Tuning a helical minibinder against co-chaperonin GroES

The starting design is a 76-residue minibinder that lays its third helix across strands and loops of the co-chaperonin GroES, with some support from its second helix. The structures and binding effects described here are computed predictions, not experimental measurements.

Target sequence: MTLKPLQDRVVAKKETPAEKTASGFFMPGEAKEKPSYATVESIGPDVKNIKVGDKIIFKEYTTTDIKIDNQEYLIVKEEDILATIN

Starting binder: SRRERERMAREFYEEQRRAAREEAEKRPEKAREAEELLESLRETAFALANDPSISDRDFLHAMRAMREMFADPLNQ

Backbone model:
Amino acid sequence: MTLKPLQDRVVAKKETPAEKTASGFFMPGEAKEKPSYATVESIGPDVKNIKVGDKIIFKEYTTTDIKIDNQEYLIVKEEDILATIN
Amino acid sequence: SRRERERMAREFYEEQRRAAREEAEKRPEKAREAEELLESLRETAFALANDPSISDRDFLHAMRAMREMFADPLNQ
């Protein structure tokens, strides 16, 4: 299932090091601090300056966090993204 | 002030460049990727420092996020 954001919203996936989870176990301390950046998974039709695959830095407390099938995503408006890094 | 933010961005860049040099001695195969990321982070840090629409809180948060971004692939 792919999230398709509306308007100027961006869906991004929080990075979890693939090497750490490749063994198939979940780290007990994973509930601690999460990365303050994410990688763009999809963009809404009104997004102008961001593309899929970009890393984004966004304002604190402006994201909606969701979890689907053991994967964590965030949704944030383009206006609340401070910078892209690619 | 803009001058203070530019000083912070310069200090950030110099800090990360030293860390990248130390890691390149240990893992020379990652040096090119680290240099490319470092240059992108430098450009971003100075762009944010010169953006009057960015609050001090958001600027400091972005600087922290960029430190995390550079540390993760190099130190793990």

The binder's Ala65, Met66 and Met69 gather around target Ile57, and its Leu41 rests on target Ile85. Beside this nonpolar patch, binder Arg57 and Arg64 form salt bridges with target Glu60, while binder His61 hydrogen-bonds to the backbone of target Phe58. Each mutant makes swaps in the current lead, the best binder so far.

What do M66L and E68M do? In helix 3, Met66 touches target Ile57 and Ile85, and Glu68 hydrogen-bonds to target Ser36.

Prediction: The modelled interface deteriorates, and the starting design stays. Leu66 keeps only target Ile57, and Met68 grazes target Ser36 and Tyr37. Binder Thr44 gains target Ile85, while binder Arg57 leaves target Tyr61. Position 66 may prefer an unbranched chain, or position 68 a polar one.

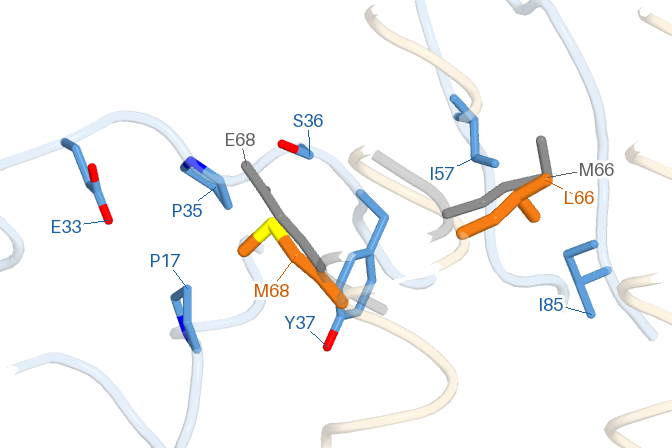
E68M and M66L near target Ser36, Tyr37, Ile57 and Ile85, with old side chains gray, new ones orange and target residues blue. Dashes in these pictures mark polar contacts in a single prediction; the description keeps to bonds found in a majority of the models.

How does L37Q with D58T fare? Leu37 in helix 2 brushes target Ile85, and Asp58 in helix 3 lies against target Lys59 and Leu82.

Prediction: This mutant is expected to be a much weaker binder and is dropped. It cannot be placed reliably on the target, so its contacts are unknown. Removing a negative charge beside the lysine may contribute.

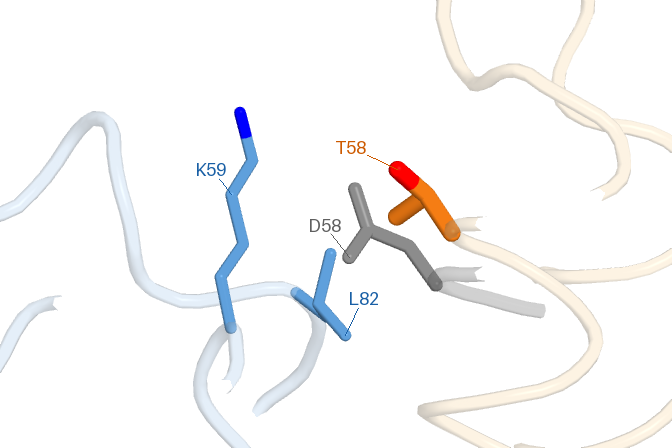
D58T overlaid on the earlier design's pose, with target Lys59 and Leu82.

What about L37I and R57K? Leu37 skims target Ile85, while Arg57 in helix 3 pairs with target Glu60 and leans on target Tyr61.

Prediction: The pair is predicted to diminish binding and is not kept. Lys57 preserves the salt bridge but loses the tyrosine, and Ile37 makes no lasting contact, although binder Leu48 and Ile54 settle onto target Leu82. Arginine's broad, flat tip may offer something beyond charge.

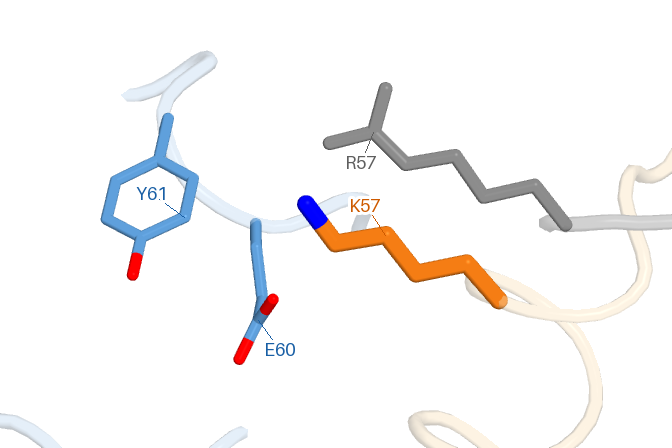
R57K beside target Glu60 and Tyr61.

What follows from L48F and D58E? Leu48 in helix 2 just reaches target Leu82, and Asp58 meets both that leucine and target Lys59.

Prediction: The modelled interaction gets much weaker, so the current lead stands. Phe48 presses against target Leu82 and Ala83, but Glu58 retains only a faint contact with target Lys59. Since the charge is unchanged, aspartate's compact shape may matter, or the bulky ring may disturb the fit.

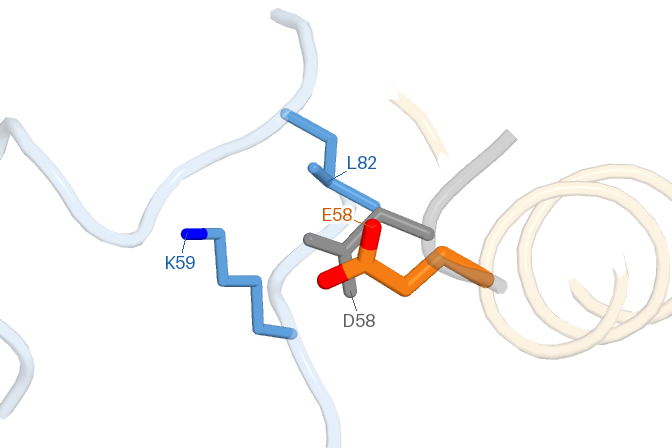
D58E with target Lys59 and Leu82.

How do A65V and E68Q affect helix 3's fit? Ala65 sits against target Ser36 and Ile57, and Glu68 hydrogen-bonds to that serine's backbone and side chain.

Prediction: The modelled interface improves, and this mutant becomes the current lead. Val65 contacts target Pro35, Tyr37 and Ile57. Gln68 gives up the hydrogen bonds and lightly touches target Pro17, Ala18, Lys34, Pro35 and Tyr37. Binder Thr44 gains target Ile85, and binder Arg57 loses target Tyr61. Valine plausibly fills the nonpolar surface better than alanine, though neither swap is tested alone.

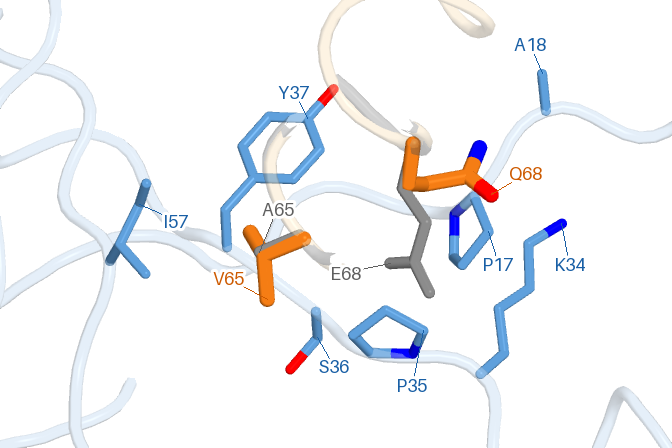
E68Q and A65V near target Lys34, Pro35, Ser36, Tyr37 and Ile57, with the old binder overlaid on the new pose.

What happens with H61Q and M69T? His61 bonds to the backbone of target Phe58 and touches target Glu60, while Met69 spans target Tyr37, Lys55, Ile57 and Ile85.

Prediction: These swaps are expected to hurt badly and are discarded. No dependable bound arrangement emerges. Threonine is probably too short to cover methionine's patch, and glutamine may not reproduce histidine's hydrogen-bond geometry.

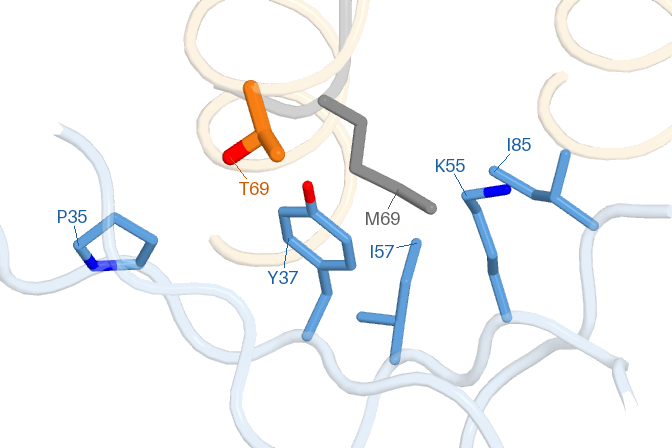
M69T with target Pro35, Tyr37, Lys55, Ile57 and Ile85.

Where do L41A and H61N take the design? Leu41 covers target Ile85, and His61 engages target Phe58 and Glu60.

Prediction: The modelled interface deteriorates sharply, and neither swap is kept. Ala41 falls out of contact, and Asn61 hydrogen-bonds to target Glu60 instead of the Phe58 backbone. Binder Leu48 replaces Asp58 on target Leu82, and binder Val65 and Phe70 reach target Ser36 and Ile85, respectively. These gains apparently cannot replace the leucine's packing and the backbone bond.

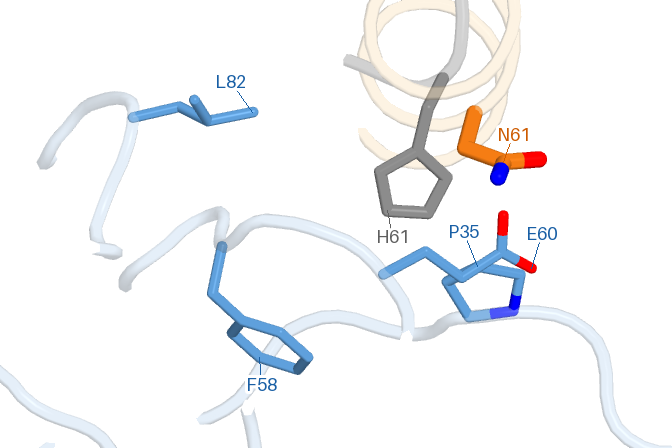
H61N among target Pro35, Phe58, Glu60 and Leu82.

What is the effect of R57G and M66V? In the current lead, Arg57 pairs with target Glu60 and Met66 rests on target Ile57.

Prediction: A weaker binder is expected, so the current lead holds. Gly57 loses the salt bridge and Val66 hardly reaches the isoleucine, though binder Leu48 gains target Leu82. Shorter reach could explain the result, and glycine may also loosen the helix.

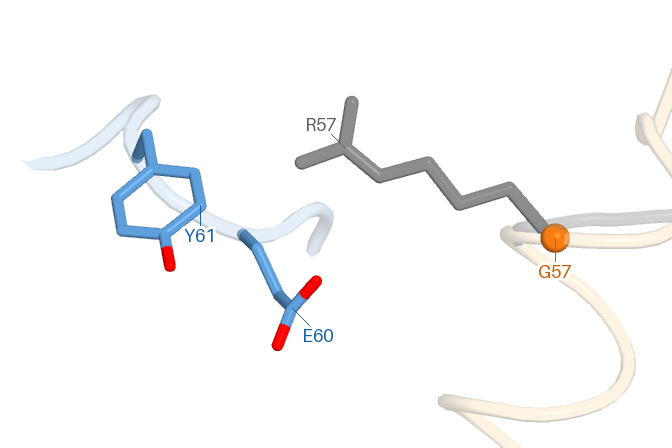
R57G near target Glu60 and Tyr61.

Do E6L and E35L change anything? Glu6 in helix 1 and Glu35 in helix 2 have no lasting contact with the target.

Prediction: Together they are predicted to boost binding, and both join the current lead. Neither leucine engages the target, so contacts do not explain the gain. Leucine favors helices and might steady the binder's own fold.

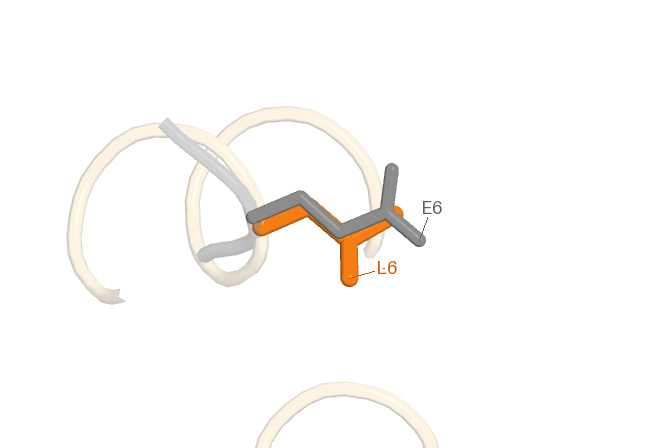
E6L, with no target residue close enough to draw.

What comes of L35E and M69I? Leu35 is clear of the target, whereas Met69 lies across target Tyr37, Lys55, Ile57 and Ile85.

Prediction: The modelled interaction gets weaker, and the mutant is set aside. Ile69 holds target Tyr37 and Ile57 but loses Lys55 and Ile85. Its shorter, branched chain probably covers less surface, although restoring Glu35 may also carry a cost.

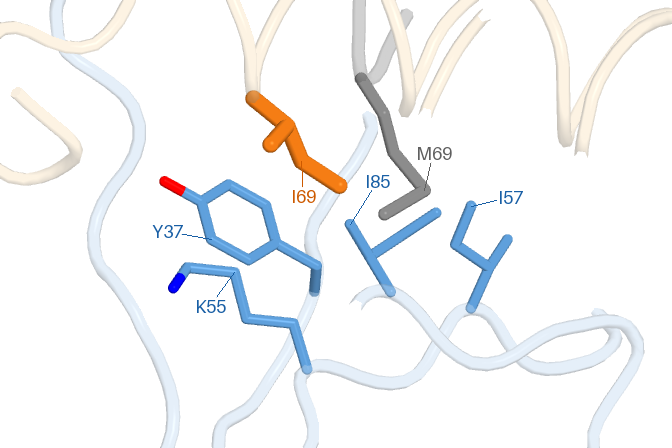
M69I against target Tyr37, Lys55, Ile57 and Ile85.

And if M69I comes with F70M? Met69 spans the same patch, while its helix 3 neighbor Phe70 has no steady partner on the target.

Prediction: This pairing is expected to hurt and is not retained. Ile69 again reaches only target Tyr37 and Ile57, and Met70 stays out of contact. Binder Val65 gains target Ser36 and binder Asn75 hydrogen-bonds to target Lys55, but binder Thr44 and Met66 lose their isoleucine contacts. The repeated pattern suggests that methionine's reach matters at position 69.

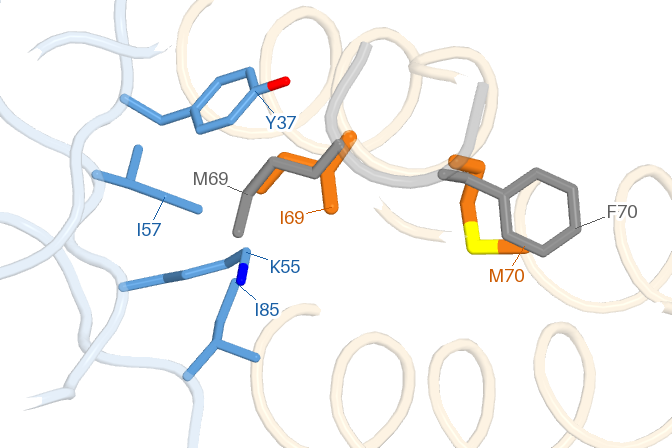
M69I and F70M with target Tyr37, Lys55, Ile57 and Ile85.

How does the binder respond to L41V and A62G? Leu41 rests on target Ile85, and Ala62 in helix 3 brushes target Ile57 and Leu82.

Prediction: The swaps are predicted to diminish binding greatly and are left behind. Val41 loses its contact, Gly62 keeps the same light touches, and binder Leu48 and Ile54 meet target Leu82. Like alanine, valine seems too short at position 41, and glycine may destabilize helix 3.

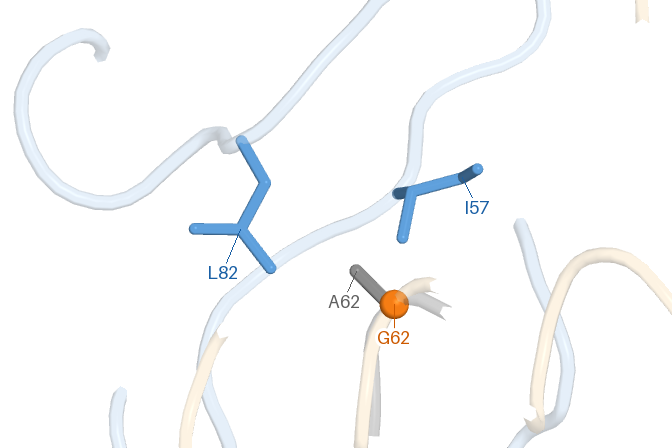
A62G near target Ile57 and Leu82.

What do E4R and P73K bring? Neither Glu4 in helix 1 nor Pro73 in helix 3 consistently touches the target.

Prediction: This mutant is expected to be a stronger binder and becomes the current lead. Arg4 and Lys73 also stay off the target, so contacts offer no explanation. Replacing proline may regularize the helix, or the added positive charge may help.

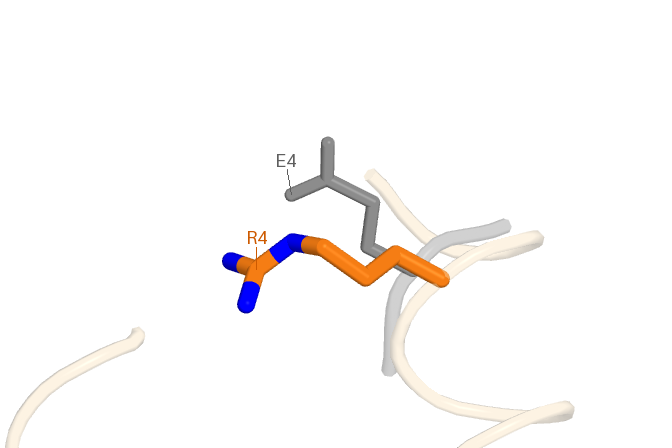
E4R, with no target residue within drawing range.

How do R57E and D72V play out? Arg57 forms a salt bridge with target Glu60, and Asp72 in helix 3 hydrogen-bonds to target Tyr37.

Prediction: The modelled interface deteriorates, leaving the current lead in place. Glu57 puts a negative charge near target Glu60, and Val72 only grazes the tyrosine. Repulsion and the missing hydrogen bond are both plausible causes.

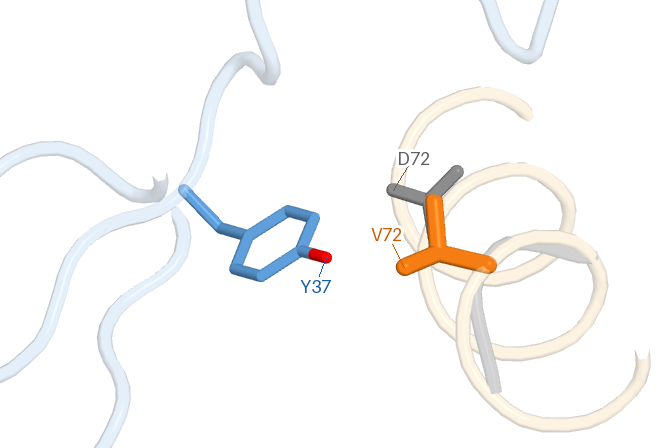
D72V beside target Tyr37, with the old binder overlaid on the new pose.

What results from L6R and E25A? Leu6 and Glu25 lie in helix 1, without lasting target contacts.

Prediction: Modelled binding is essentially unchanged, and the current lead is retained. Neither new residue engages the target. Position 6 therefore seems not to require leucine, unless the swaps offset each other.

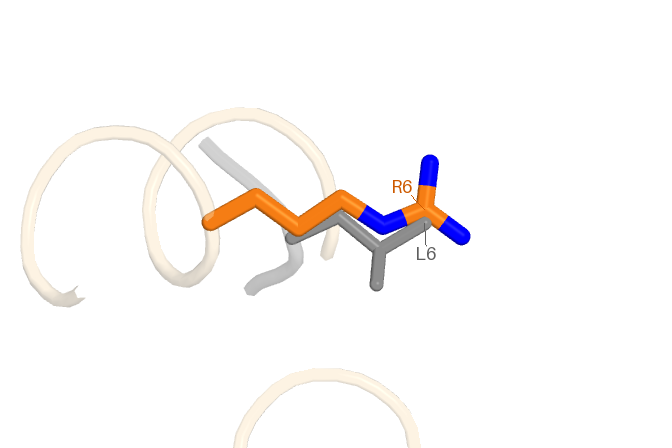
L6R, with no target residue near enough to show.

What difference do E43Q and I54V make? Glu43 in helix 2 has no steady target partner, and Ile54, in a loop, skims target Leu82.

Prediction: The modelled interaction stays about the same, so neither swap is adopted. Gln43 and Val54 both lack lasting contacts, suggesting that the light touch on the leucine contributes little.

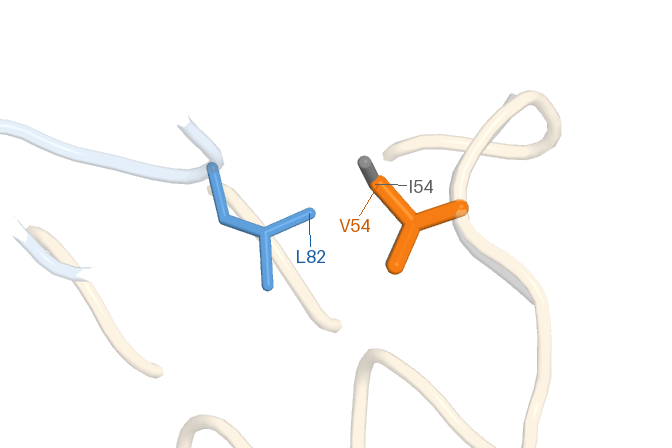
I54V near target Leu82.

The best design overall carries E4R, E6L, E35L, A65V, E68Q and P73K. It is expected to be a much stronger binder than the start, and its interface is modelled with confidence, with binder Gln68 now resting against target Lys34.

Final binder: SRRRRLRMAREFYEEQRRAAREEAEKRPEKAREALELLESLRETAFALANDPSISDRDFLHAMRVMRQMFADKLNQ

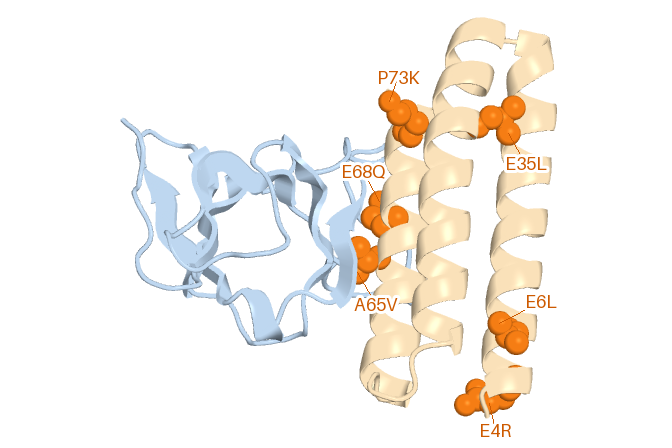
The whole final complex, with the target pale blue, the binder pale orange and side chains that differ from the start as orange spheres.

Against GroES, the predictions favor nonpolar side chains large enough to cover the patch around target Ile57 and Ile85. On the binder, that means leucine at 41, valine at 65 and flexible methionines at 66 and 69, supported by Thr44. They also favor a polar rim: arginines at 57 and 64 for target Glu60, compact aspartate at 58 beside target Lys59, histidine at 61 for the target's Phe58 backbone, and aspartate at 72 for target Tyr37. Neutral glutamine is accommodated at 68, and swaps away from the interface can also improve predicted binding.

Because the swaps come in pairs, these single-position preferences remain inferences. The predictions argue against shortening binder residues 41, 66 or 69, replacing Asp58 or His61, putting glycine in helix 3, or placing an acidic side chain opposite target Glu60.